# Nanobody substitutions against an OmpR/PhoB-type domain

The target is an OmpR/PhoB-type domain-containing protein from Candidatus Roizmanbacteria.

Target sequence: MMIYVADLRLDTDTREVSRASKSIHLTKQELKLLQFLMDHKDEPVSREQILSHIWHGAGTIKTRIVDVYIGYLRKKIDHGFEKKLINTLHGNGYMISGS

Starting nanobody, numbered sequentially along the chain: QVQLQESGGGLVQPGSSLRLSCAASGFDFEFYAMHWVRQAPGKGPEWVSIIRLFEDYINYATSVKGRFSISRDNPSKTLYLQMNSLRPEDSAVYYCARENLYYEGDPNTLEAIDYRGQGTQVTVSS

Folding the sequences together gives this model.
């Protein structure tokens, strides 16, 4: 199944990702994070929701890990593009949006 | 304050193995990608390897790929480099290095690094 946000594409069956038709390689954790954001397109997701979904580990894993992995995604998805798809929402976490 | 202390260097023969360690303190080690860098006498620094927080990304310079193995132990705040099949051209001071959280771009580079230790000498003599 293909998921889209503007010119970003994710094939959930093949795990292939592209932005503006340029292939992007993501690690397993980066892909899980990207898909979670895209499944909630145009909706904020909190750091706690991301942590729980991606790292369903013990409560000792700090939410700061989410910020680090959002940074990794931005380096691959948004860096070098004028339109930034991954947004920080003060107090509300993160959102991926084409608008 | 950030401290990185490398150890495990020495003088060895070609074909030998060494294991370098780096003890980290003064920062939340578990949230940083970590690197190894080396510098031979009279040469510029050379990026060697990276390992990310949960080992979900590991990479090596072409010159060491297949011979070196990076690892980390987050509870003990320790970074490792296992060096096998050592060659004379591997002789250098080896530095443990921390990645800048705000660096944007390809992380397989010296430009991604914001702090390194004092280094440990590795000498491979024929």

All structures and binding effects described here are computed, not measured.

1. The first mutant carries p.Asp56Leu in the binder's CDR2. The starting design has no reliable placement on the target, so its contacts are unknown. The substitution is predicted to be harmful. The mutant cannot be placed either, leaving the cost of replacing the carboxylate unexplained.

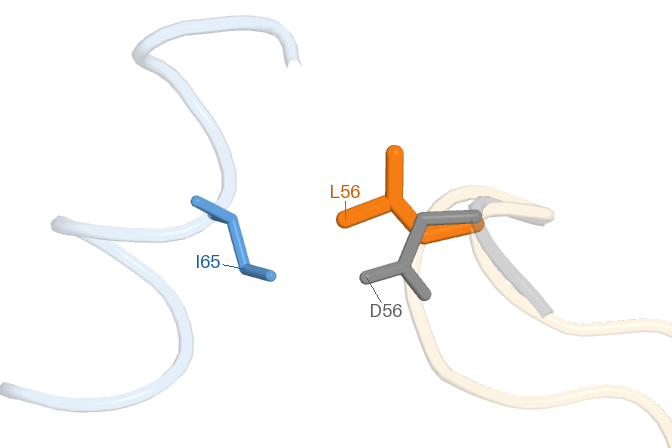
The p.Asp56Leu site near target Ile65, with the old binder overlaid on the new pose (old side chain gray, new orange, target blue). The close-ups each come from a single predicted structure, whose polar contacts are dashed; only those that persist from model to model count as bonds in the text.

2. Next, p.Thr109Ser removes a methyl group from a CDR3 residue with no known partners. Predicted affinity is about the same, and the starting design is kept. Ser109 makes no lasting target contact, which may explain the indifference.

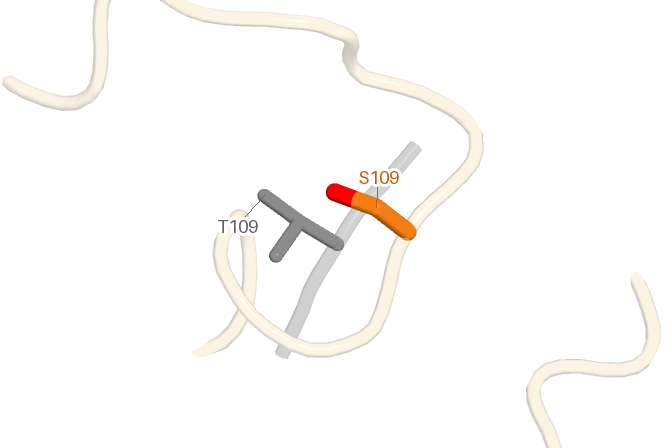
The p.Thr109Ser site, with no target residue close enough to draw.

3. The mutant p.Arg52Ile + p.Glu99Asp + p.Glu104Asp removes a CDR2 charge and shortens two CDR3 acids, all with unknown contacts. Predicted affinity is lower. Without a dependable model of the complex, the loss cannot be traced to any one substitution.

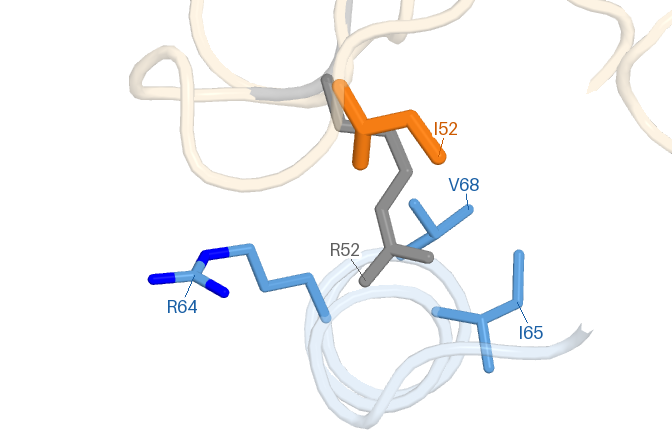
The p.Arg52Ile site near target Arg64, Ile65 and Val68, with the old binder overlaid on the new pose.

4. With p.Asp28Tyr + p.Arg52Phe + p.Gly105Ala, each CDR changes at a position whose partners are undefined. The combination is predicted to be harmful. Its placement remains uncertain and offers no explanation.

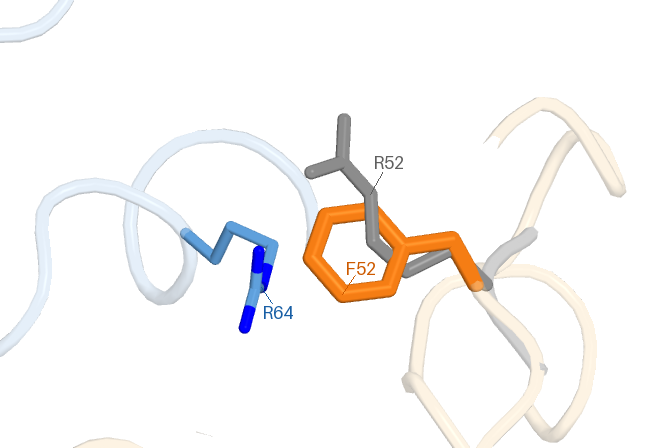
The p.Arg52Phe site near target Arg64, with the old binder overlaid on the new pose.

5. The set p.Phe31Pro + p.Ala33Ser + p.Tyr57Arg alters CDR1 and CDR2, again with no established contacts to consult. Predicted affinity falls. Two aromatic rings are gone, but no trustworthy pose shows whether that is the cause.

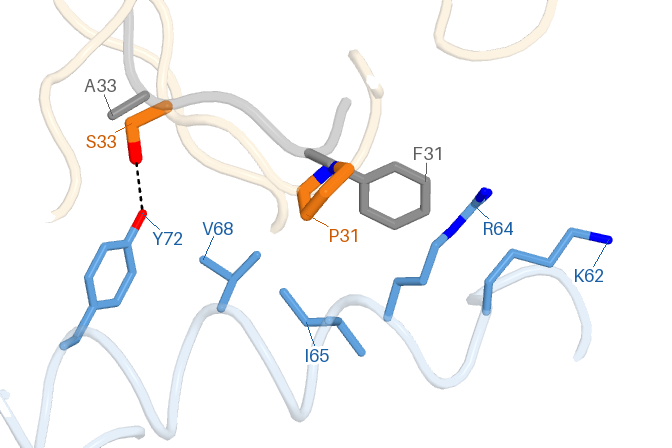
The p.Phe31Pro + p.Ala33Ser sites with target Lys62, Arg64, Ile65, Val68 and Tyr72.

6. On its own, p.Arg52His replaces a long cation, partners unknown, with a compact ring. It is predicted to be harmless but brings no gain, so the start remains the best design so far. His52 rests against target Tyr72, suggesting that a ring can stand in for arginine here.

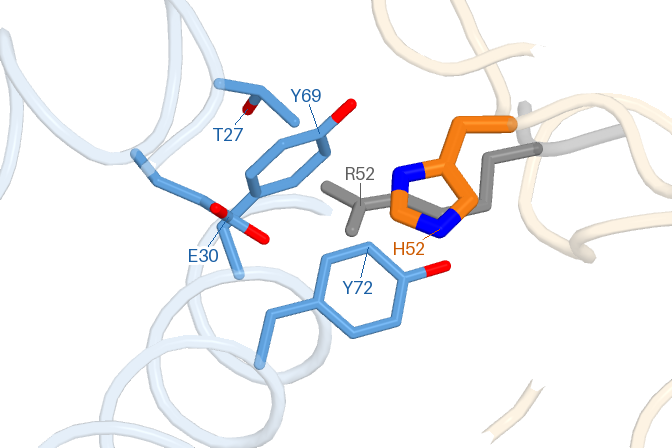
The p.Arg52His site with target Thr27, Glu30, Tyr69 and Tyr72.

7. In CDR2, p.Phe54Leu trades an aromatic ring with undefined contacts for a smaller, branched side chain. Predicted affinity is higher, and this becomes the best design so far. Leu54 nestles against target Trp55, Ile65 and Tyr69. Leucine probably fits this hydrophobic patch more easily than a broad, rigid ring does.

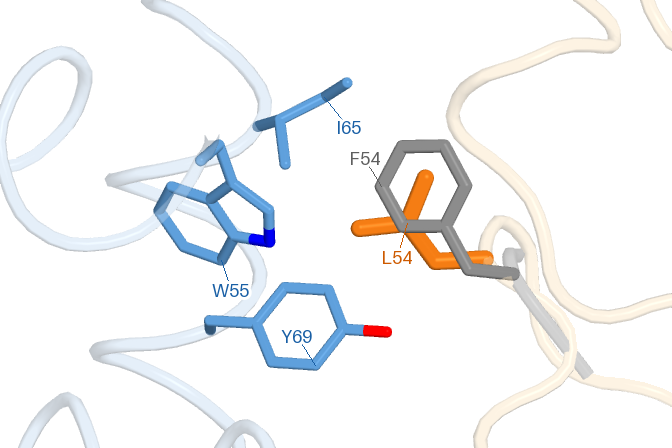
The p.Phe54Leu site with target Trp55, Ile65 and Tyr69.

8. With Leu54 carried forward, p.Arg52Ile replaces an arginine that forms a salt bridge with target Glu30, leans on target Tyr72 and lies near the like charge of target Lys76. The substitution is predicted to be very harmful. The binder loses its defined placement, perhaps because isoleucine offers neither a charge for the acid nor a flat face for the tyrosine.

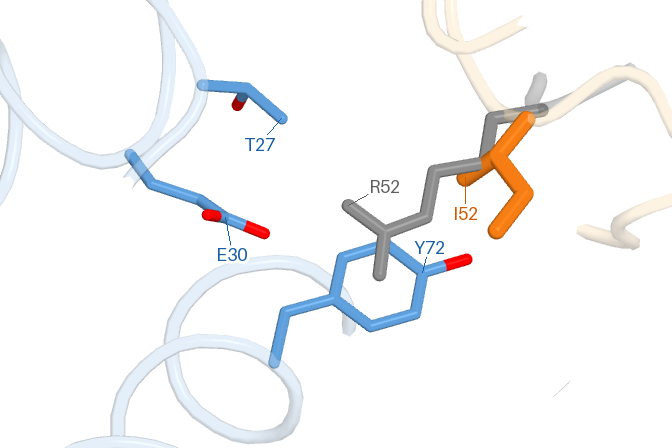
The p.Arg52Ile mutant overlaid on the earlier pose, with target Thr27, Glu30 and Tyr72.

9. The mutant p.Phe31His + p.Leu54Arg + p.Asp56Arg changes three contact residues. Phe31 lies against target Lys62, Arg64 and Ile65, Leu54 occupies the hydrophobic patch, and Asp56 hydrogen-bonds to target Thr27 and Tyr69 while touching Gln29. Predicted affinity is far lower, and no reliable pose remains. Putting charge into the patch and losing hydrogen-bond acceptors are both plausible causes.

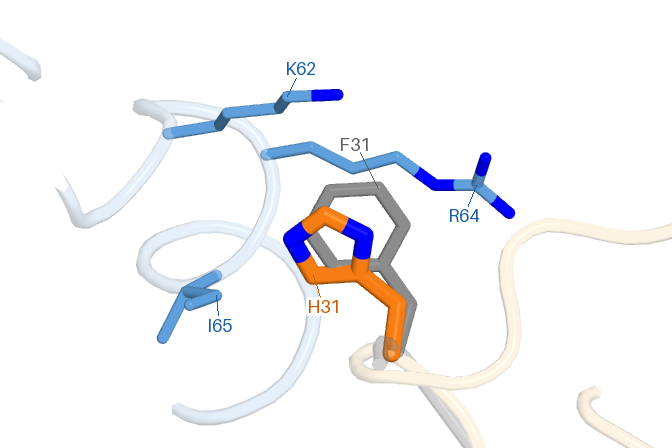
The p.Phe31His site overlaid on the earlier pose, with target Lys62, Arg64 and Ile65.

10. Here p.Arg52Tyr puts a neutral aromatic residue in place of the arginine that meets target Glu30 and Tyr72. It is predicted to be harmful, though less so than isoleucine. Tyr52 contacts target Thr27 and Tyr72, so ring packing may partly repay the lost salt bridge.

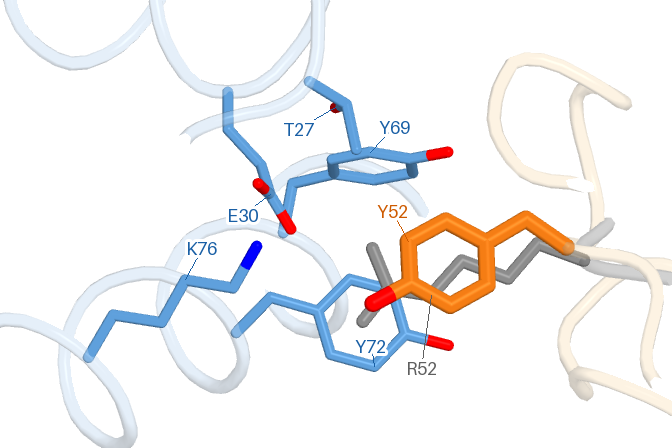
The p.Arg52Tyr site with target Thr27, Glu30, Tyr69, Tyr72 and Lys76.

11. Next comes p.Tyr32Leu + p.Asp56Arg + p.Tyr103Ser. Tyr32 only grazes target Arg64, Asp56 hydrogen-bonds to target Thr27 and Tyr69, and Tyr103 has a backbone hydrogen bond with target Lys75. Predicted affinity drops sharply, and the binder cannot be placed reliably. Losing the Asp56 bonds is a reasonable suspect, although this mutant does not isolate it.

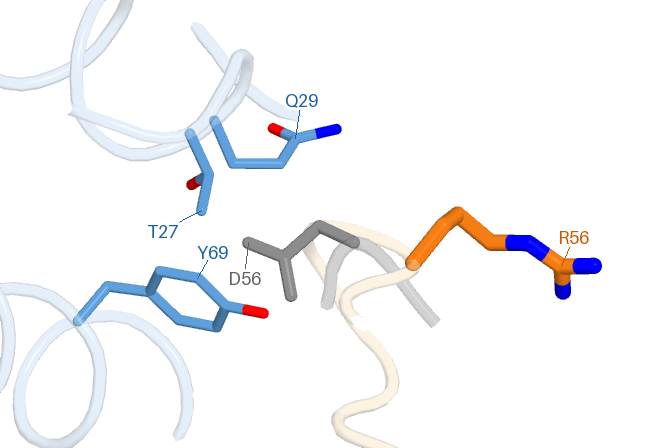
The p.Asp56Arg site overlaid on the earlier pose, with target Thr27, Gln29 and Tyr69.

12. The combination p.Phe31Leu + p.Arg52His + p.Glu99Gly changes the ring beside target Lys62, Arg64 and Ile65, the arginine paired with target Glu30, and an acid that brushes target Tyr72. It is predicted to be very harmful. No convincing pose survives, possibly because CDR1 packing and the salt bridge suffer together while glycine loosens CDR3.

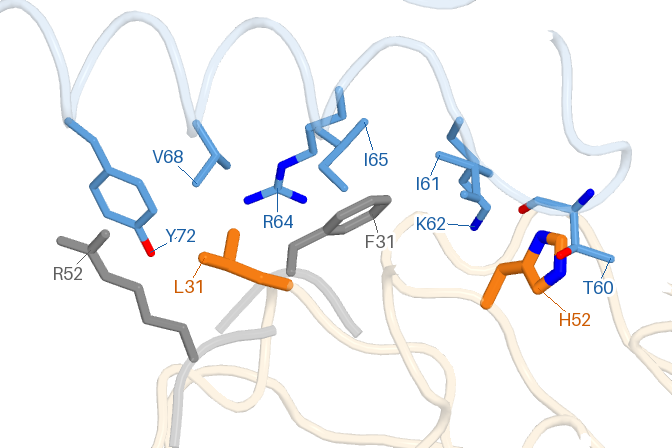
The p.Phe31Leu + p.Arg52His sites with target residues including Lys62, Arg64, Ile65 and Tyr72.

13. The mutant p.Phe31Leu + p.Arg52Tyr + p.Leu53Pro changes the same ring and arginine, along with a leucine that contacts target Ile65, Val68, Tyr69 and Tyr72. Predicted affinity is far higher, and all three substitutions enter the best design so far. Leu31 meets target Arg64 and Ile65, Tyr52 meets target Thr27, Tyr69 and Tyr72, and Pro53 meets target Ile65, Tyr69 and Tyr72. Binder Asp28 gains a salt bridge to target Lys62, binder Glu30 settles against that lysine, and Leu54 reaches target Gln29. Proline may hold CDR2 in a shape that suits the target helix, but the credit belongs to the combination.

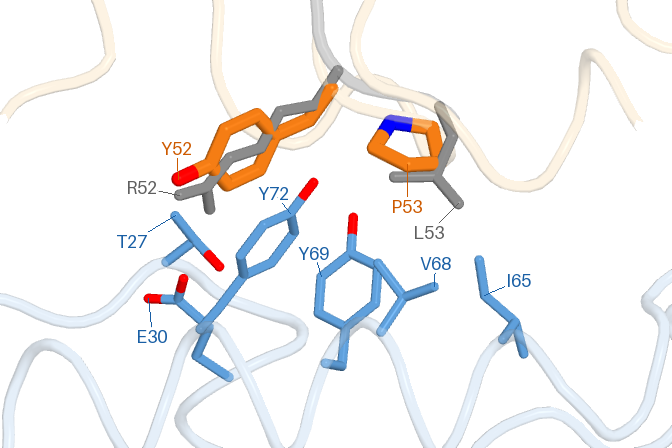
The p.Arg52Tyr + p.Leu53Pro sites with target Thr27, Glu30, Ile65, Val68, Tyr69 and Tyr72.

14. In CDR3, p.Glu104Pro replaces an acid that skims target Lys75 and His79. It is predicted to be harmless, but is not carried forward. Pro104 touches the same pair just as lightly, suggesting that this side chain contributes little.

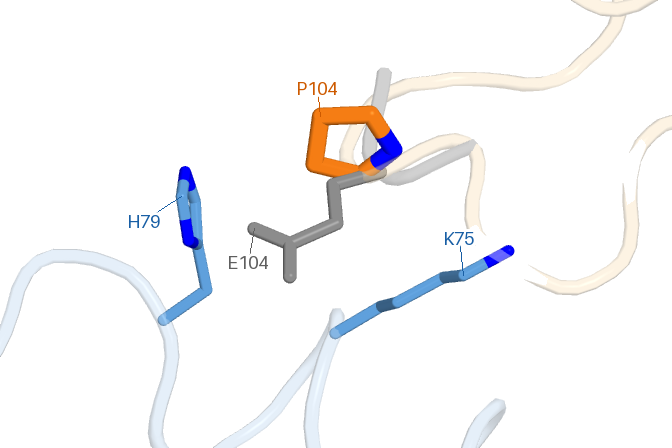
The p.Glu104Pro site with target Lys75 and His79.

15. The set p.Leu31Phe + p.Tyr52Trp + p.Tyr103Trp enlarges three side chains. Leu31 contacts target Arg64 and Ile65, Tyr52 contacts target Thr27, Tyr69 and Tyr72, and Tyr103 has its backbone bond with target Lys75. Predicted affinity is much lower, and the pose becomes unreliable. Crowding is a likely cause, though its location is unresolved.

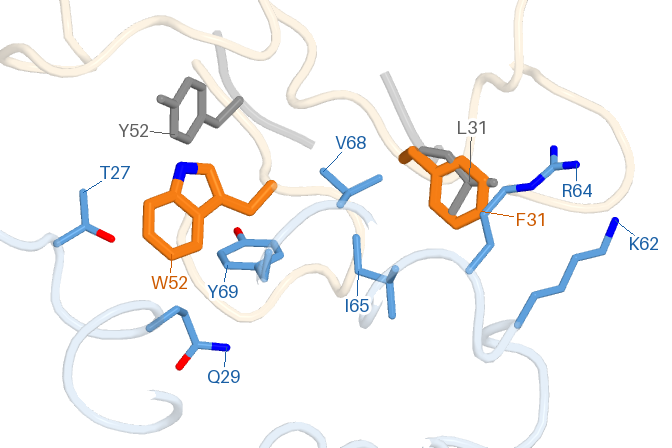
The p.Leu31Phe + p.Tyr52Trp sites with target residues including Thr27, Arg64, Ile65 and Tyr69.

16. The mutant p.Tyr52His + p.Glu99Gly + p.Glu104Pro shrinks the ring beside target Thr27, Tyr69 and Tyr72 and removes two acids with only glancing contacts. Predicted affinity is essentially unchanged, and the best design so far stays. His52 keeps only target Tyr72, Gly99 has no stable partner, Pro104 grazes target Lys75, and Asp56 now sits near the like charge of target Glu30. This sequence differs from mutant 12 only by Pro53 and Pro104. Since Pro104 alone changes little, Pro53 probably accounts for the much greater tolerance.

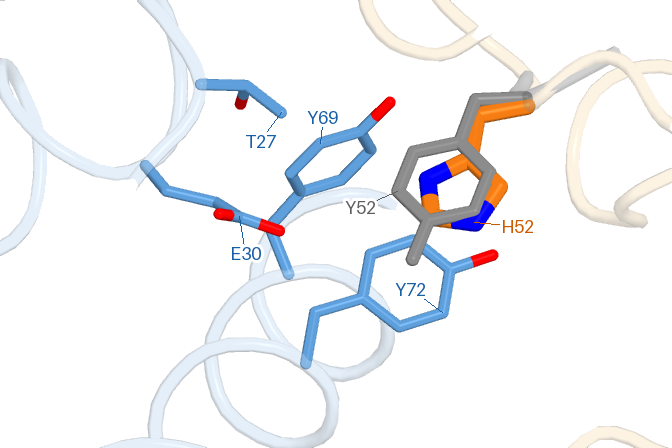
The p.Tyr52His site with target Thr27, Glu30, Tyr69 and Tyr72.

17. The substitution p.Thr109Ser returns, now in a design where Thr109 has no persistent target contact. It is again predicted to be harmless and is not kept. Serine also finds no partner, consistent with a position outside the interface.

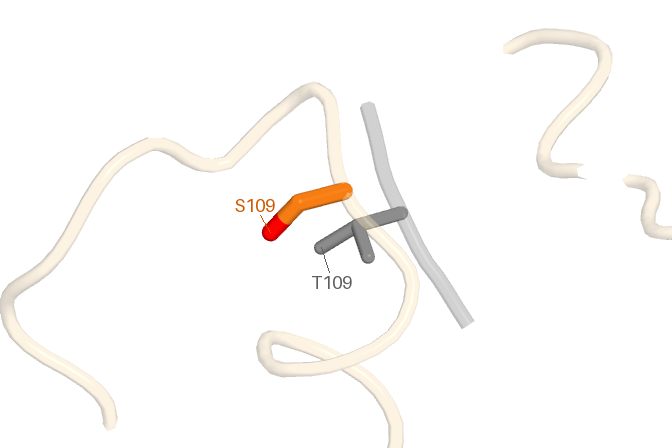
The p.Thr109Ser site, with no target residue within drawing distance.

18. With p.Tyr52Asp, a short acid replaces the ring lying against target Thr27, Tyr69 and Tyr72. The change is predicted to be very harmful, and no dependable pose remains. Aspartate presumably gives up the ring packing while bringing negative charge toward target Glu30.

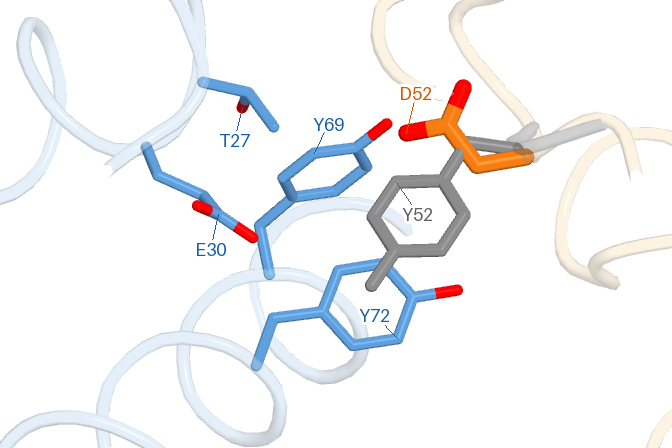
The p.Tyr52Asp mutant overlaid on the earlier pose, with target Thr27, Glu30, Tyr69 and Tyr72.

19. The combination p.Leu31Tyr + p.Asp56Ser + p.Leu101Glu spans all three CDRs. Leu31 touches target Arg64 and Ile65, Asp56 hydrogen-bonds to target Thr27 and Tyr69, and Leu101 just reaches target Lys75. Predicted affinity is far lower, with no secure placement. Serine may be too short to keep both bonds, and tyrosine may crowd position 31, but the effects cannot be separated.

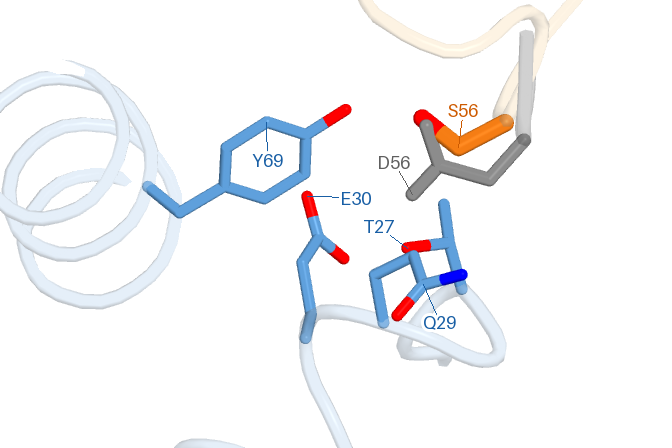
The p.Asp56Ser site overlaid on the earlier pose, with target Thr27, Gln29, Glu30 and Tyr69.

The best design overall is mutant 13, which carries p.Phe31Leu + p.Arg52Tyr + p.Leu53Pro + p.Phe54Leu relative to the start. Its predicted affinity is far higher than the start's, and its interface is modelled with moderate confidence.

Final sequence: QVQLQESGGGLVQPGSSLRLSCAASGFDFELYAMHWVRQAPGKGPEWVSIIYPLEDYINYATSVKGRFSISRDNPSKTLYLQMNSLRPEDSAVYYCARENLYYEGDPNTLEAIDYRGQGTQVTVSS

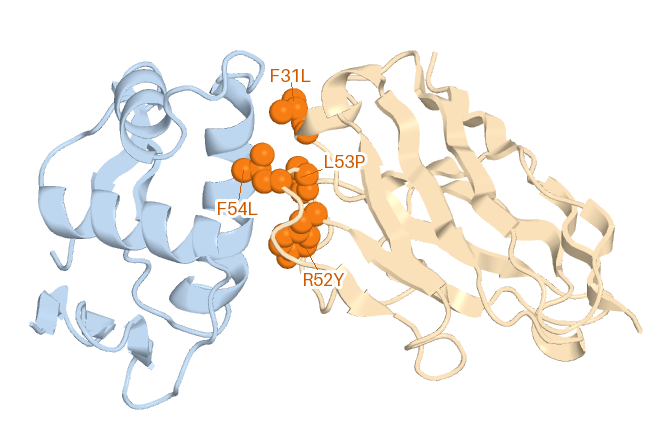
The final complex, with the target pale blue, the binder pale orange and side chains that differ from the start as orange spheres.

The predictions favor a binder whose CDR2 covers target Ile65, Tyr69 and Tyr72. Leucine is preferred to phenylalanine at binder position 54, the only gain isolated by a single substitution. Proline at 53 and leucine at 31 are favored in combination with Tyr52. Position 52 appears to want a flat group against target Tyr72, with the choice depending on its surroundings: arginine outperforms tyrosine alongside Phe31 and Leu53, whereas tyrosine or histidine serves alongside Leu31 and Pro53.

Around this core, the favored design keeps Asp56 for hydrogen bonds to target Thr27 and Tyr69, Tyr57 against target Thr27, and a backbone hydrogen bond between Tyr103 and target Lys75. Binder Asp28 and Glu30 both form salt bridges with target Lys62. Binder positions 104 and 109 tolerate proline and serine respectively.

The predictions argue against isoleucine or aspartate at binder position 52 and against replacing Asp56. Less certainly, because the evidence comes from combined substitutions, they also disfavor arginine at 54 and enlarging Leu31, Tyr52 and Tyr103 together.